# Side-chain changes in a minibinder against a winged helix-turn-helix protein

The target is a winged helix-turn-helix domain-containing protein from Parvibaculum sp.

Target sequence: MRQEERYWDHILAVLIVRGGTAPAGDVIAAVARRAGLTAADMRPTNADGRPKYKCHIEAAKQYLRHSGLVVSSGRGTWSITSKGKSSYPLSGKRHIAIKRSGNAHWY

Starting binder sequence: LDDLIAEAQSEGGPDDLTDEQQDRIYDAFLQNPAEQRANLAKVKAAVRAAPPGSPAHKRLRVLLGVHKEAQDFVRKYVPNN

Computed backbone of the complex, before any changes:
């Protein structure tokens, strides 16, 4: 199992500290710093040439977006929602938030 | 989808997808699984048709990569009903 759960909390924390909204590139850079990524961690790429660490952080953002905790707020910015602020930190939570109508509340 | 393939094939097309384009791809995978399989096949065909080493081939490979990531995301995090 991948450790992208660590990125979930890092994304939320960065957005909170930055007033709720920040450019995606700034969030990715700050998350990488909070996670302690070294140059060696940041060098590997996917087969398509994109850096793996950026792809993992972007995938973590999609998890948060579909869970209702983060939104794309236009012009390449990410914003935390009220639910995102109240849900942070996610660490120690049992499972991901699911958007199914019959089971809408996930930590 | 056809607009994203055409953009990747055009001269001067952007190397990266925007957040909005990436969100569109992920959302499409949630809405219609059969259509997503067709979309993935279409992007794969576009990659095969592009000249190796060309800028279009590179951009189409990125587009394919994002589609595969969205598929994995749905398989991992979204209940299959």
């Amino acid at each position: 199992m991948r450790q992208e759960e660590r990125y979930w909390d890092h994304i939320l924390a960065v957005l909170i500290v930055r007033g709720g909204t920040a450019p995606a590139g700034d969030v990715i850079a700050a998350v990488a710093r909070r996670a302690g990524l070294t140059a060696a961690d940041m060098r590997p790429t996917n087969a398509d040439g994109r850096p793996k660490y950026k792809c993992h952080i972007e995938a973590a953002k999609q998890y948060l977006r579909h869970s209702g905790l983060v939104v794309s707020s236009g012009r390449g910015t990410w914003s935390i929602t009220s639910k995102g602020k109240s849900s942070y930190p996610l660490s120690g939570k049992r499972h991901i938030a699911i958007k199914r109508s019959g089971n809408a509340h996930w930590y | 989808l056809d607009d994203l393939i055409a953009e990747a094939q055009s001269e001067g097309g952007p190397d990266d997808l925007t957040d909005e384009q990436q969100d569109r791809i992920y959302d499409a995978f949630l809405q219609n699984p059969a259509e997503q399989r067709a979309n993935l096949a279409k992007v794969k065909a576009a990659v095969r048709a592009a000249p190796p080493g060309s800028p279009a081939h590179k951009r189409l490979r990125v587009l394919l990569g994002v589609h595969k990531e969205a598929q994995d995301f749905v398989r991992k995090y979204v209940p299959n009903n």

All structures and binding effects described here are computational predictions rather than measurements.

Step 1. The binder receives P51E+E69D+V78F. Loop residues P51 and V78 have no lasting target contact, while E69, in helix 4, forms a salt bridge with target R50 and a hydrogen bond to target N46, close to the like charge of target D48. The variant is predicted to be the stronger binder, and all three changes are carried forward. D69 keeps the salt bridge, F78 rests against target I98, E51 makes no contact, and binder G65 gains a backbone hydrogen bond to target R50. Reduced repulsion or added hydrophobic contact could contribute, but their effects are not separated here.

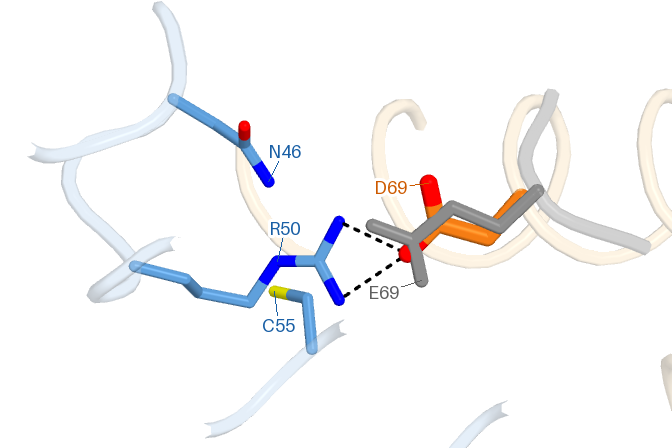
E69D beside target N46, R50 and C55, with the old side chain gray, the new one orange and target residues blue. Only one of the repeated predictions is pictured each time, with dashes for its possible hydrogen bonds; only those that persist from model to model count as bonds in the text.

Step 2. Y26G+V66I+F78L alters Y26, which lies against target Q62 from helix 2, V66, which grazes target R50 from helix 4, and F78, next to target I98. Predicted affinity trails far behind that of the best design so far. The variant has no reliable docked arrangement. Glycine removes an aromatic contact and tends to destabilize helices, though the other changes may share responsibility.

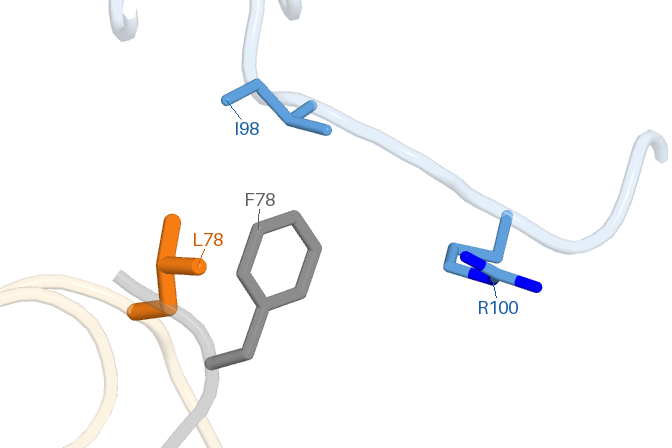
F78L near target I98 and R100, with the variant laid onto the earlier design's pose.

Step 3. L30K+V66I+F73Y changes loop residue L30, which touches target H66, along with V66 and the helix 4 residue F73, which nestles among target Q62, Y63 and H66. The combination is a large predicted loss for binding. No dependable complex emerges. An added charge and hydroxyl may be hard to accommodate where nonpolar side chains sat.

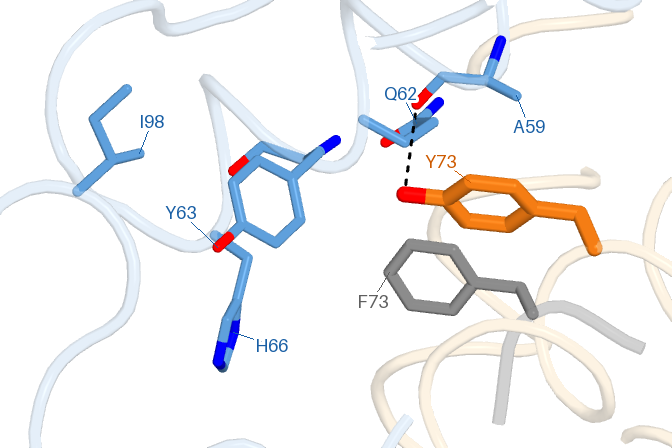
F73Y with target A59, Q62, Y63, H66 and I98.

Step 4. G65Q+Y77Q+F78M replaces G65, whose backbone bonds to target R50, Y77, which hydrogen-bonds to target E4 and leans on target W8 and Y63 from helix 4, and F78. With these changes, predicted binding weakens sharply. The binder's placement becomes uncertain. Losing two aromatic rings, or adding bulk where glycine allowed a close approach, could be the cause.

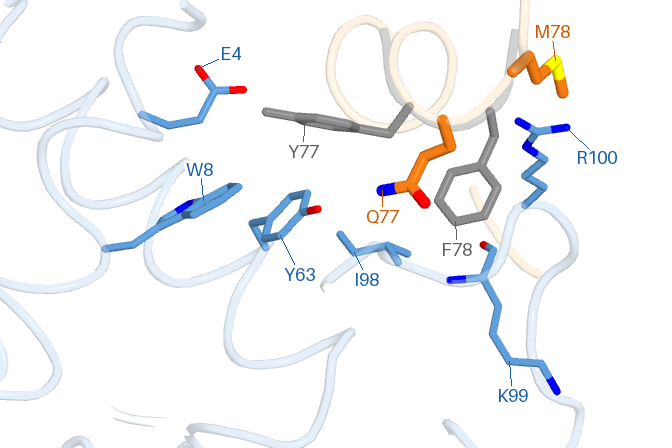
Y77Q+F78M with target E4, W8, Y63, I98, K99 and R100.

Step 5. D19S shortens a helix 2 residue that hydrogen-bonds to target W78. Predicted affinity stays level, and D19 is retained. Serine makes the same bond, suggesting that the charge is dispensable. The contact between binder L30 and target H66 lapses at no evident cost.

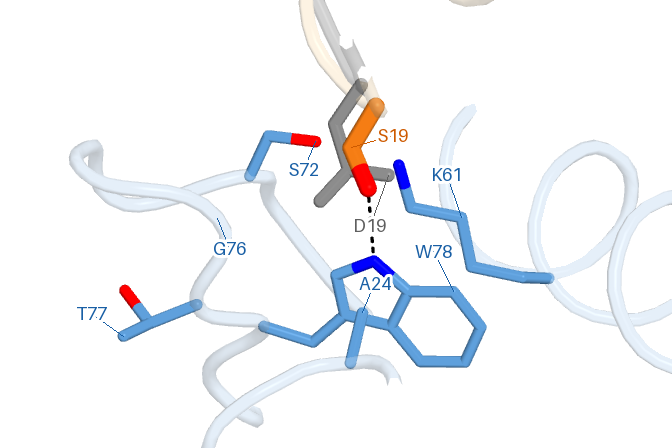
D19S with target A24, K61, S72, G76, T77 and W78.

Step 6. Q31D+R61L+D72E alters Q31 in a loop and D72 in helix 4, neither in steady contact, and R61 in helix 4, which bonds to the backbone of target A47 and touches target D48. The variant is predicted to bind neither more strongly nor more weakly and is set aside. D31 forms a salt bridge with target R100, L61 keeps only the contact with target D48, and E72 stays free. The gained and lost interactions may cancel, or both may matter little.

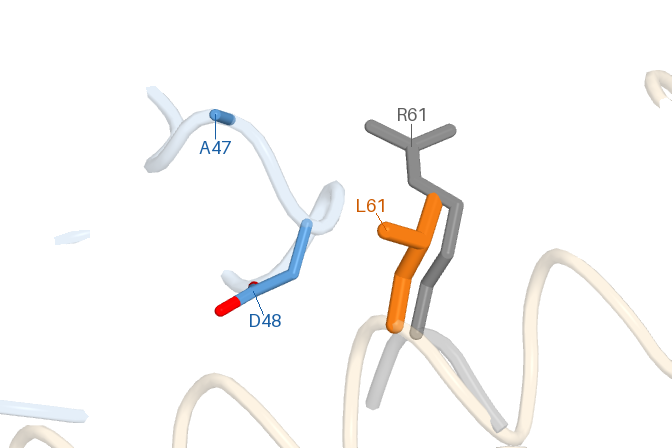
R61L beside target A47 and D48.

Step 7. K76Y replaces a helix 4 lysine that pairs with target E4 but sits near the positive target R2. Its predicted affinity exceeds that of the best design so far, and the change is kept. Y76 lies against target R2, and binder Y77 gains a hydrogen bond to target E5. Exchanging repulsion for a ring that can pack along arginine apparently outweighs the lost salt bridge.

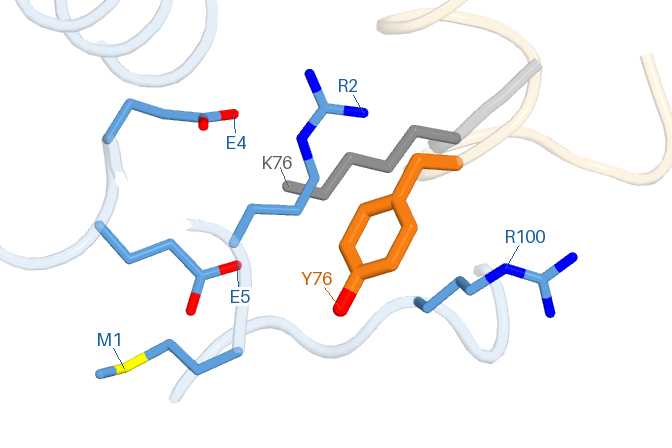
K76Y with target M1, R2, E4, E5 and R100.

Step 8. D19Y+E20L+Y77I changes D19, bonded to target W78, its neighbor E20, which skims target G74, and Y77, now engaging target R2, E4, E5, W8 and Y63. The set is a large predicted loss for binding. The binder shifts: Y19 reaches target A24, E58 and W78, L20 brushes target S72, and Y76 picks up target E5 and Y63. However, I77 retains only target Y63, and binder D27 loses its bond to target H66. The missing tyrosine is a plausible cause, although the bulk at position 19 may also displace the binder.

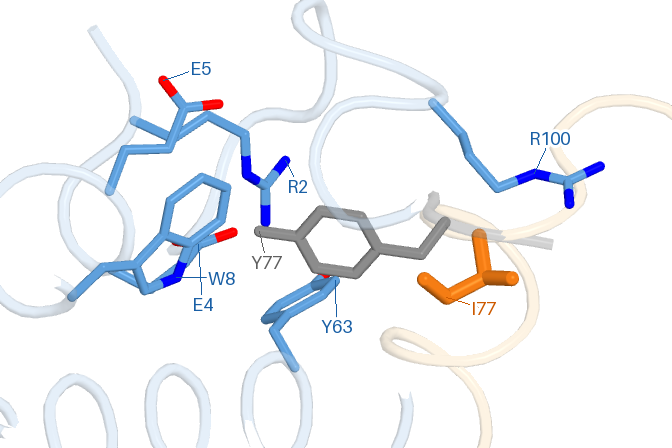
Y77I with target R2, E4, E5, W8, Y63 and R100.

Step 9. L30K alone replaces the leucine, which at this stage only grazes target H66. With L30K, predicted binding weakens greatly. No trustworthy pose is found, so this change could by itself account for step 3. So light a contact does not explain the loss; leucine may support the binder's fold, or lysine may be unwelcome near the basic target R65.

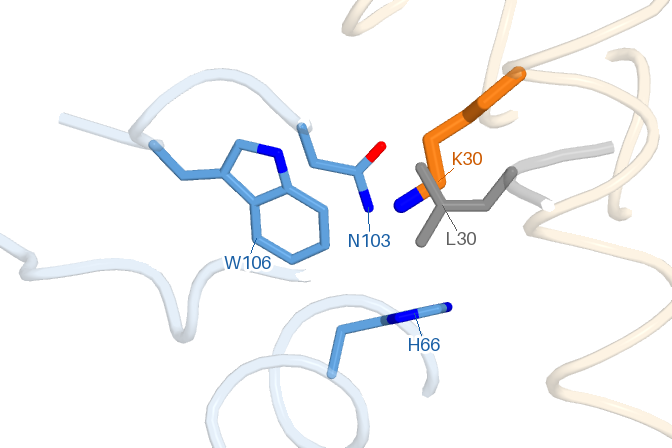
L30K with target H66, N103 and W106.

Step 10. R75Y changes a helix 4 residue with no persistent target contact. Predicted affinity falls relative to the best design so far. Y75 makes no contact either, so the interface offers no explanation.

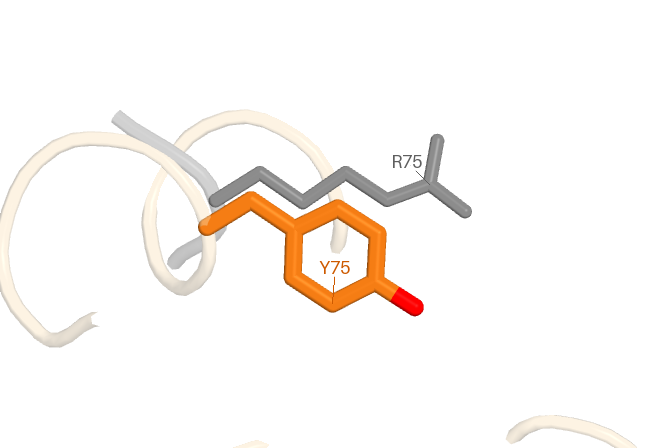
R75Y, with no target residue close enough to be drawn.

Step 11. F78A trims a ring that currently just reaches target H66. The variant is predicted to be the weaker binder. A78 and binder F73 both touch target I98, and binder Y77 makes a backbone hydrogen bond to it, while binder R61 loses contact with target D48. The new contacts do not explain the decline, but alanine may bury less nonpolar surface than phenylalanine.

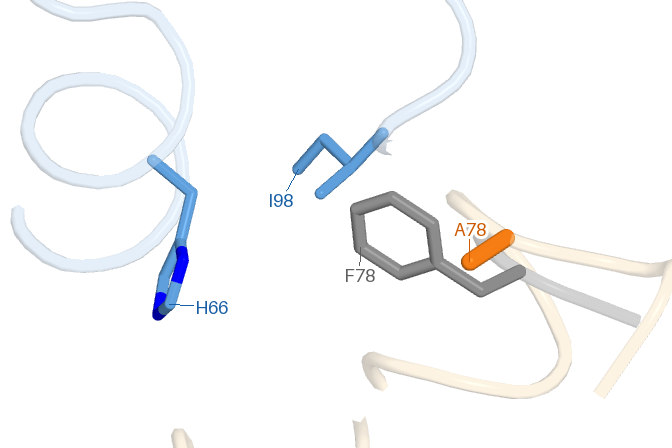
F78A beside target H66 and I98.

Step 12. R61K+R75M+F78L alters R61, again beside target A47 and D48, the noncontacting R75, and F78, at the edge of target H66. Predicted affinity lags well behind that of the best design so far. K61 preserves both contacts, M75 makes none, L78 meets target R100, and binder Y77 loses its bond to target E5. Steps 10 and 11 cast suspicion on positions 75 and 78, without establishing which matters here.

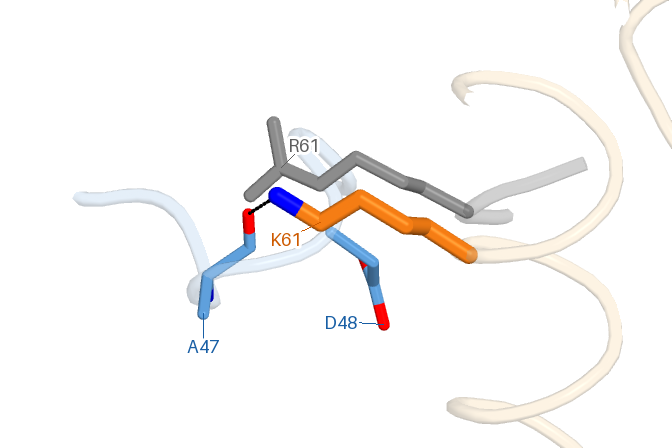
R61K beside target A47 and D48.

Step 13. Y26D+R61K+Y77F changes Y26, resting on target Q62, together with R61 and Y77, which hydrogen-bonds to target E4 and E5. This is a large predicted loss for binding. The complex cannot be placed with confidence. Aspartate removes the ring at position 26, and phenylalanine lacks the hydroxyl at 77; either could be costly.

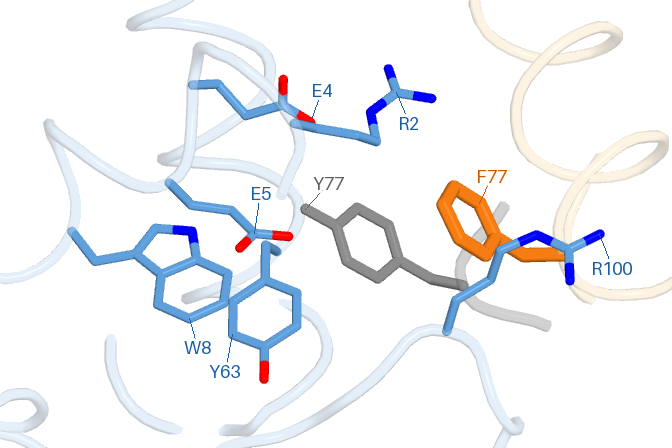
Y77F near target R2, E4, E5, W8, Y63 and R100, with the variant laid onto the earlier design's pose.

Step 14. D69E lengthens the side chain paired with target R50, restoring the starting residue. Predicted binding holds steady, and D69 stays. E69 keeps the salt bridge and reaches target N46 and C55, but approaches target D48, and binder G65 loses its backbone bond. Either acid seems adequate, which hints that the gain in step 1 came from the other changes.

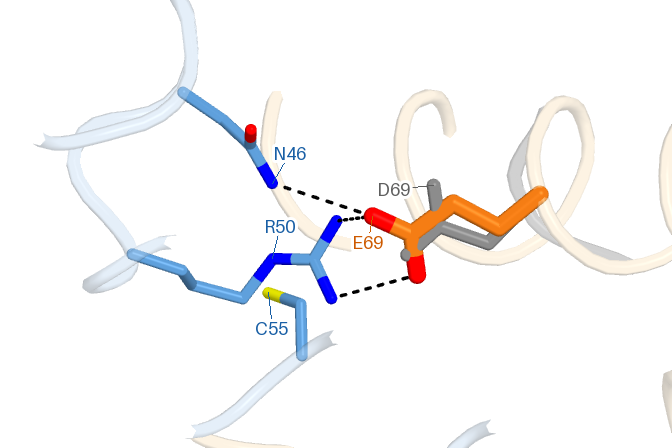
D69E with target N46, R50 and C55.

Step 15. N39L replaces a helix 3 residue that has no steady contact with the target. Predicted affinity rises, and the change is carried forward. L39 also makes no contact, and binder R61 ceases to touch target D48. The contacts do not explain the gain; leucine's greater preference for helices may stabilize the binder.

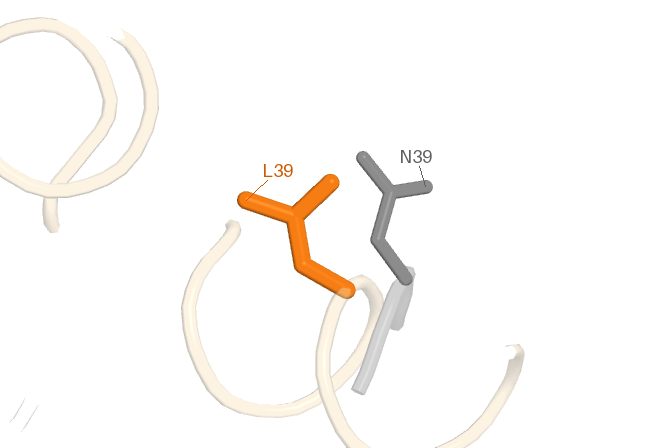
N39L, with no target residue near enough to appear.

Step 16. D69G removes the side chain that pairs with target R50. The variant is expected to bind more weakly than the best design so far. The salt bridge and the backbone bond of binder G65 vanish, and binder D27 and F73 lose target H66. Contacts gained by binder R61, Y77 and F78 evidently do not compensate. Together with step 14, this suggests a need for an acid here, though glycine may also loosen the helix.

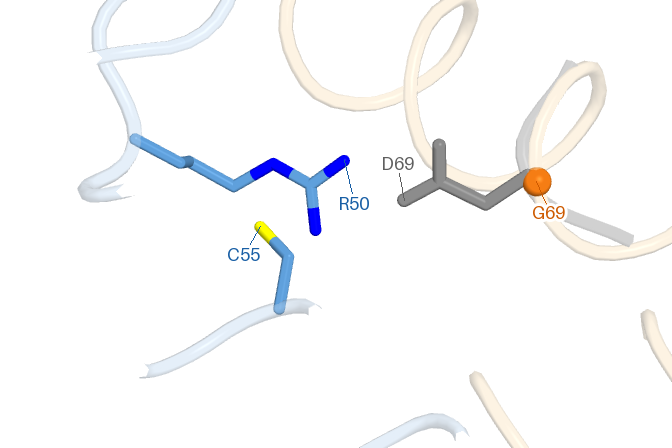
D69G beside target R50 and C55.

Step 17. Y76F removes the hydroxyl from the ring lying against target R2. Predicted affinity matches that of the best design so far, which keeps Y76. F76 packs against the same arginine, so the ring appears to be the useful part.

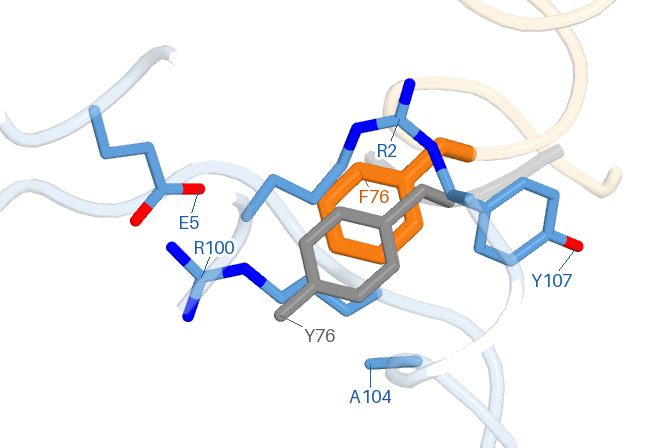
Y76F with target R2, E5, R100, A104 and Y107.

Step 18. Q22K changes a helix 2 residue in faint contact with target E58 and Q62. It is predicted to be neutral for binding and is not adopted. K22 forms a salt bridge with target E58, but such a pair may gain little over interacting with water.

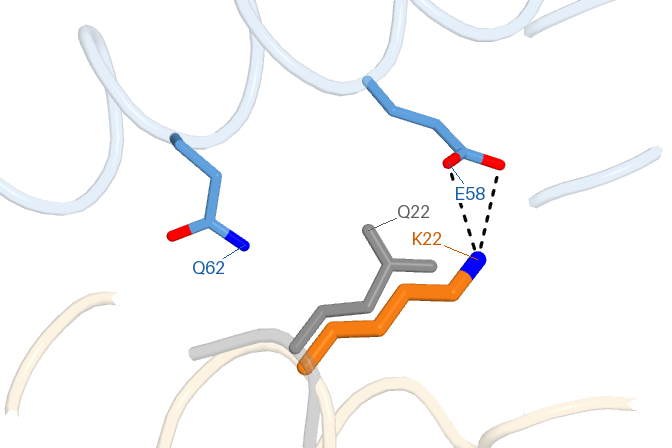
Q22K beside target E58 and Q62.

Step 19. Q31V+Q71I+D72S replaces Q31 and the helix 4 residue Q71, both without steady contacts, and D72, which by now has a salt bridge with target R2. Predicted binding improves, and all three changes are kept. S72 hydrogen-bonds to target R2 through both backbone and side chain. Binder Y77 settles against the same arginine and gives up its bond to target E4, while V31 and I71 make no contact. A small polar residue may fit better here, but effects on the binder's own fold cannot be excluded.

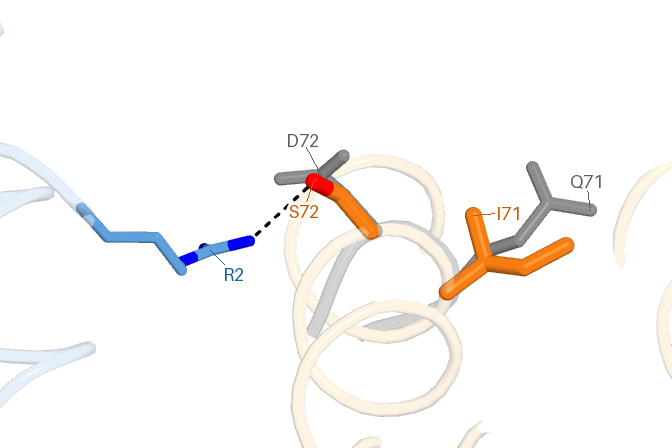
D72S+Q71I beside target R2.

The best design overall comes from step 19 and carries Q31V+N39L+P51E+E69D+Q71I+D72S+K76Y+V78F. Its modelled interface is confident, and it is predicted to bind far better than the starting design.

Final binder sequence: LDDLIAEAQSEGGPDDLTDEQQDRIYDAFLVNPAEQRALLAKVKAAVRAAEPGSPAHKRLRVLLGVHKDAISFVRYYFPNN

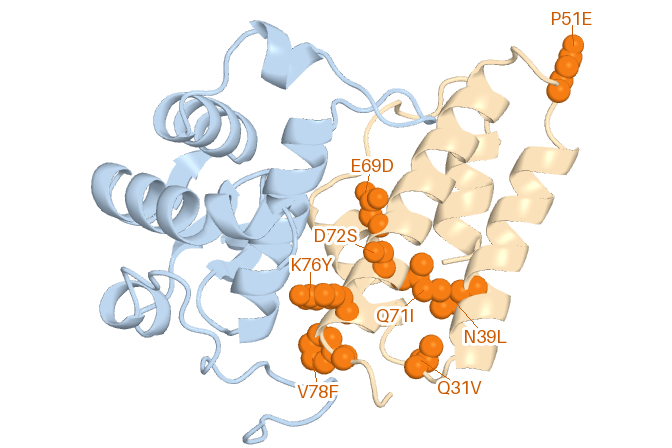
The whole final complex, with the target pale blue, the binder pale orange and side chains that differ from the start as orange spheres.

The predictions favor a binder that presents acids and aromatic rings from helices 2 and 4. In helix 2, D23 pairs with target K61 and R65, and D27 engages target R65 and H66; both are prominent in the model, though neither was varied. Binder position 19 accepts aspartate or serine as a partner for target W78. In helix 4, position 69 favors either acid opposite target R50, which also contacts binder V62 and G65.

Around target R2, the predictions favor an aromatic ring over lysine at binder position 76 and accommodate serine at 72. Binder F78, against target H66 and I98, fares better than alanine. Y26 on target Q62, F73 among target Q62, Y63 and H66, and Y77 beside target R2, E5 and Y63 seem worth preserving, although each was replaced only alongside other changes. Away from the interface, the predictions favor leucine at binder position 39. They argue against lysine at 30, glycine at 69 and tyrosine at 75, and show no clear benefit from the extra salt bridges at 22 or 31.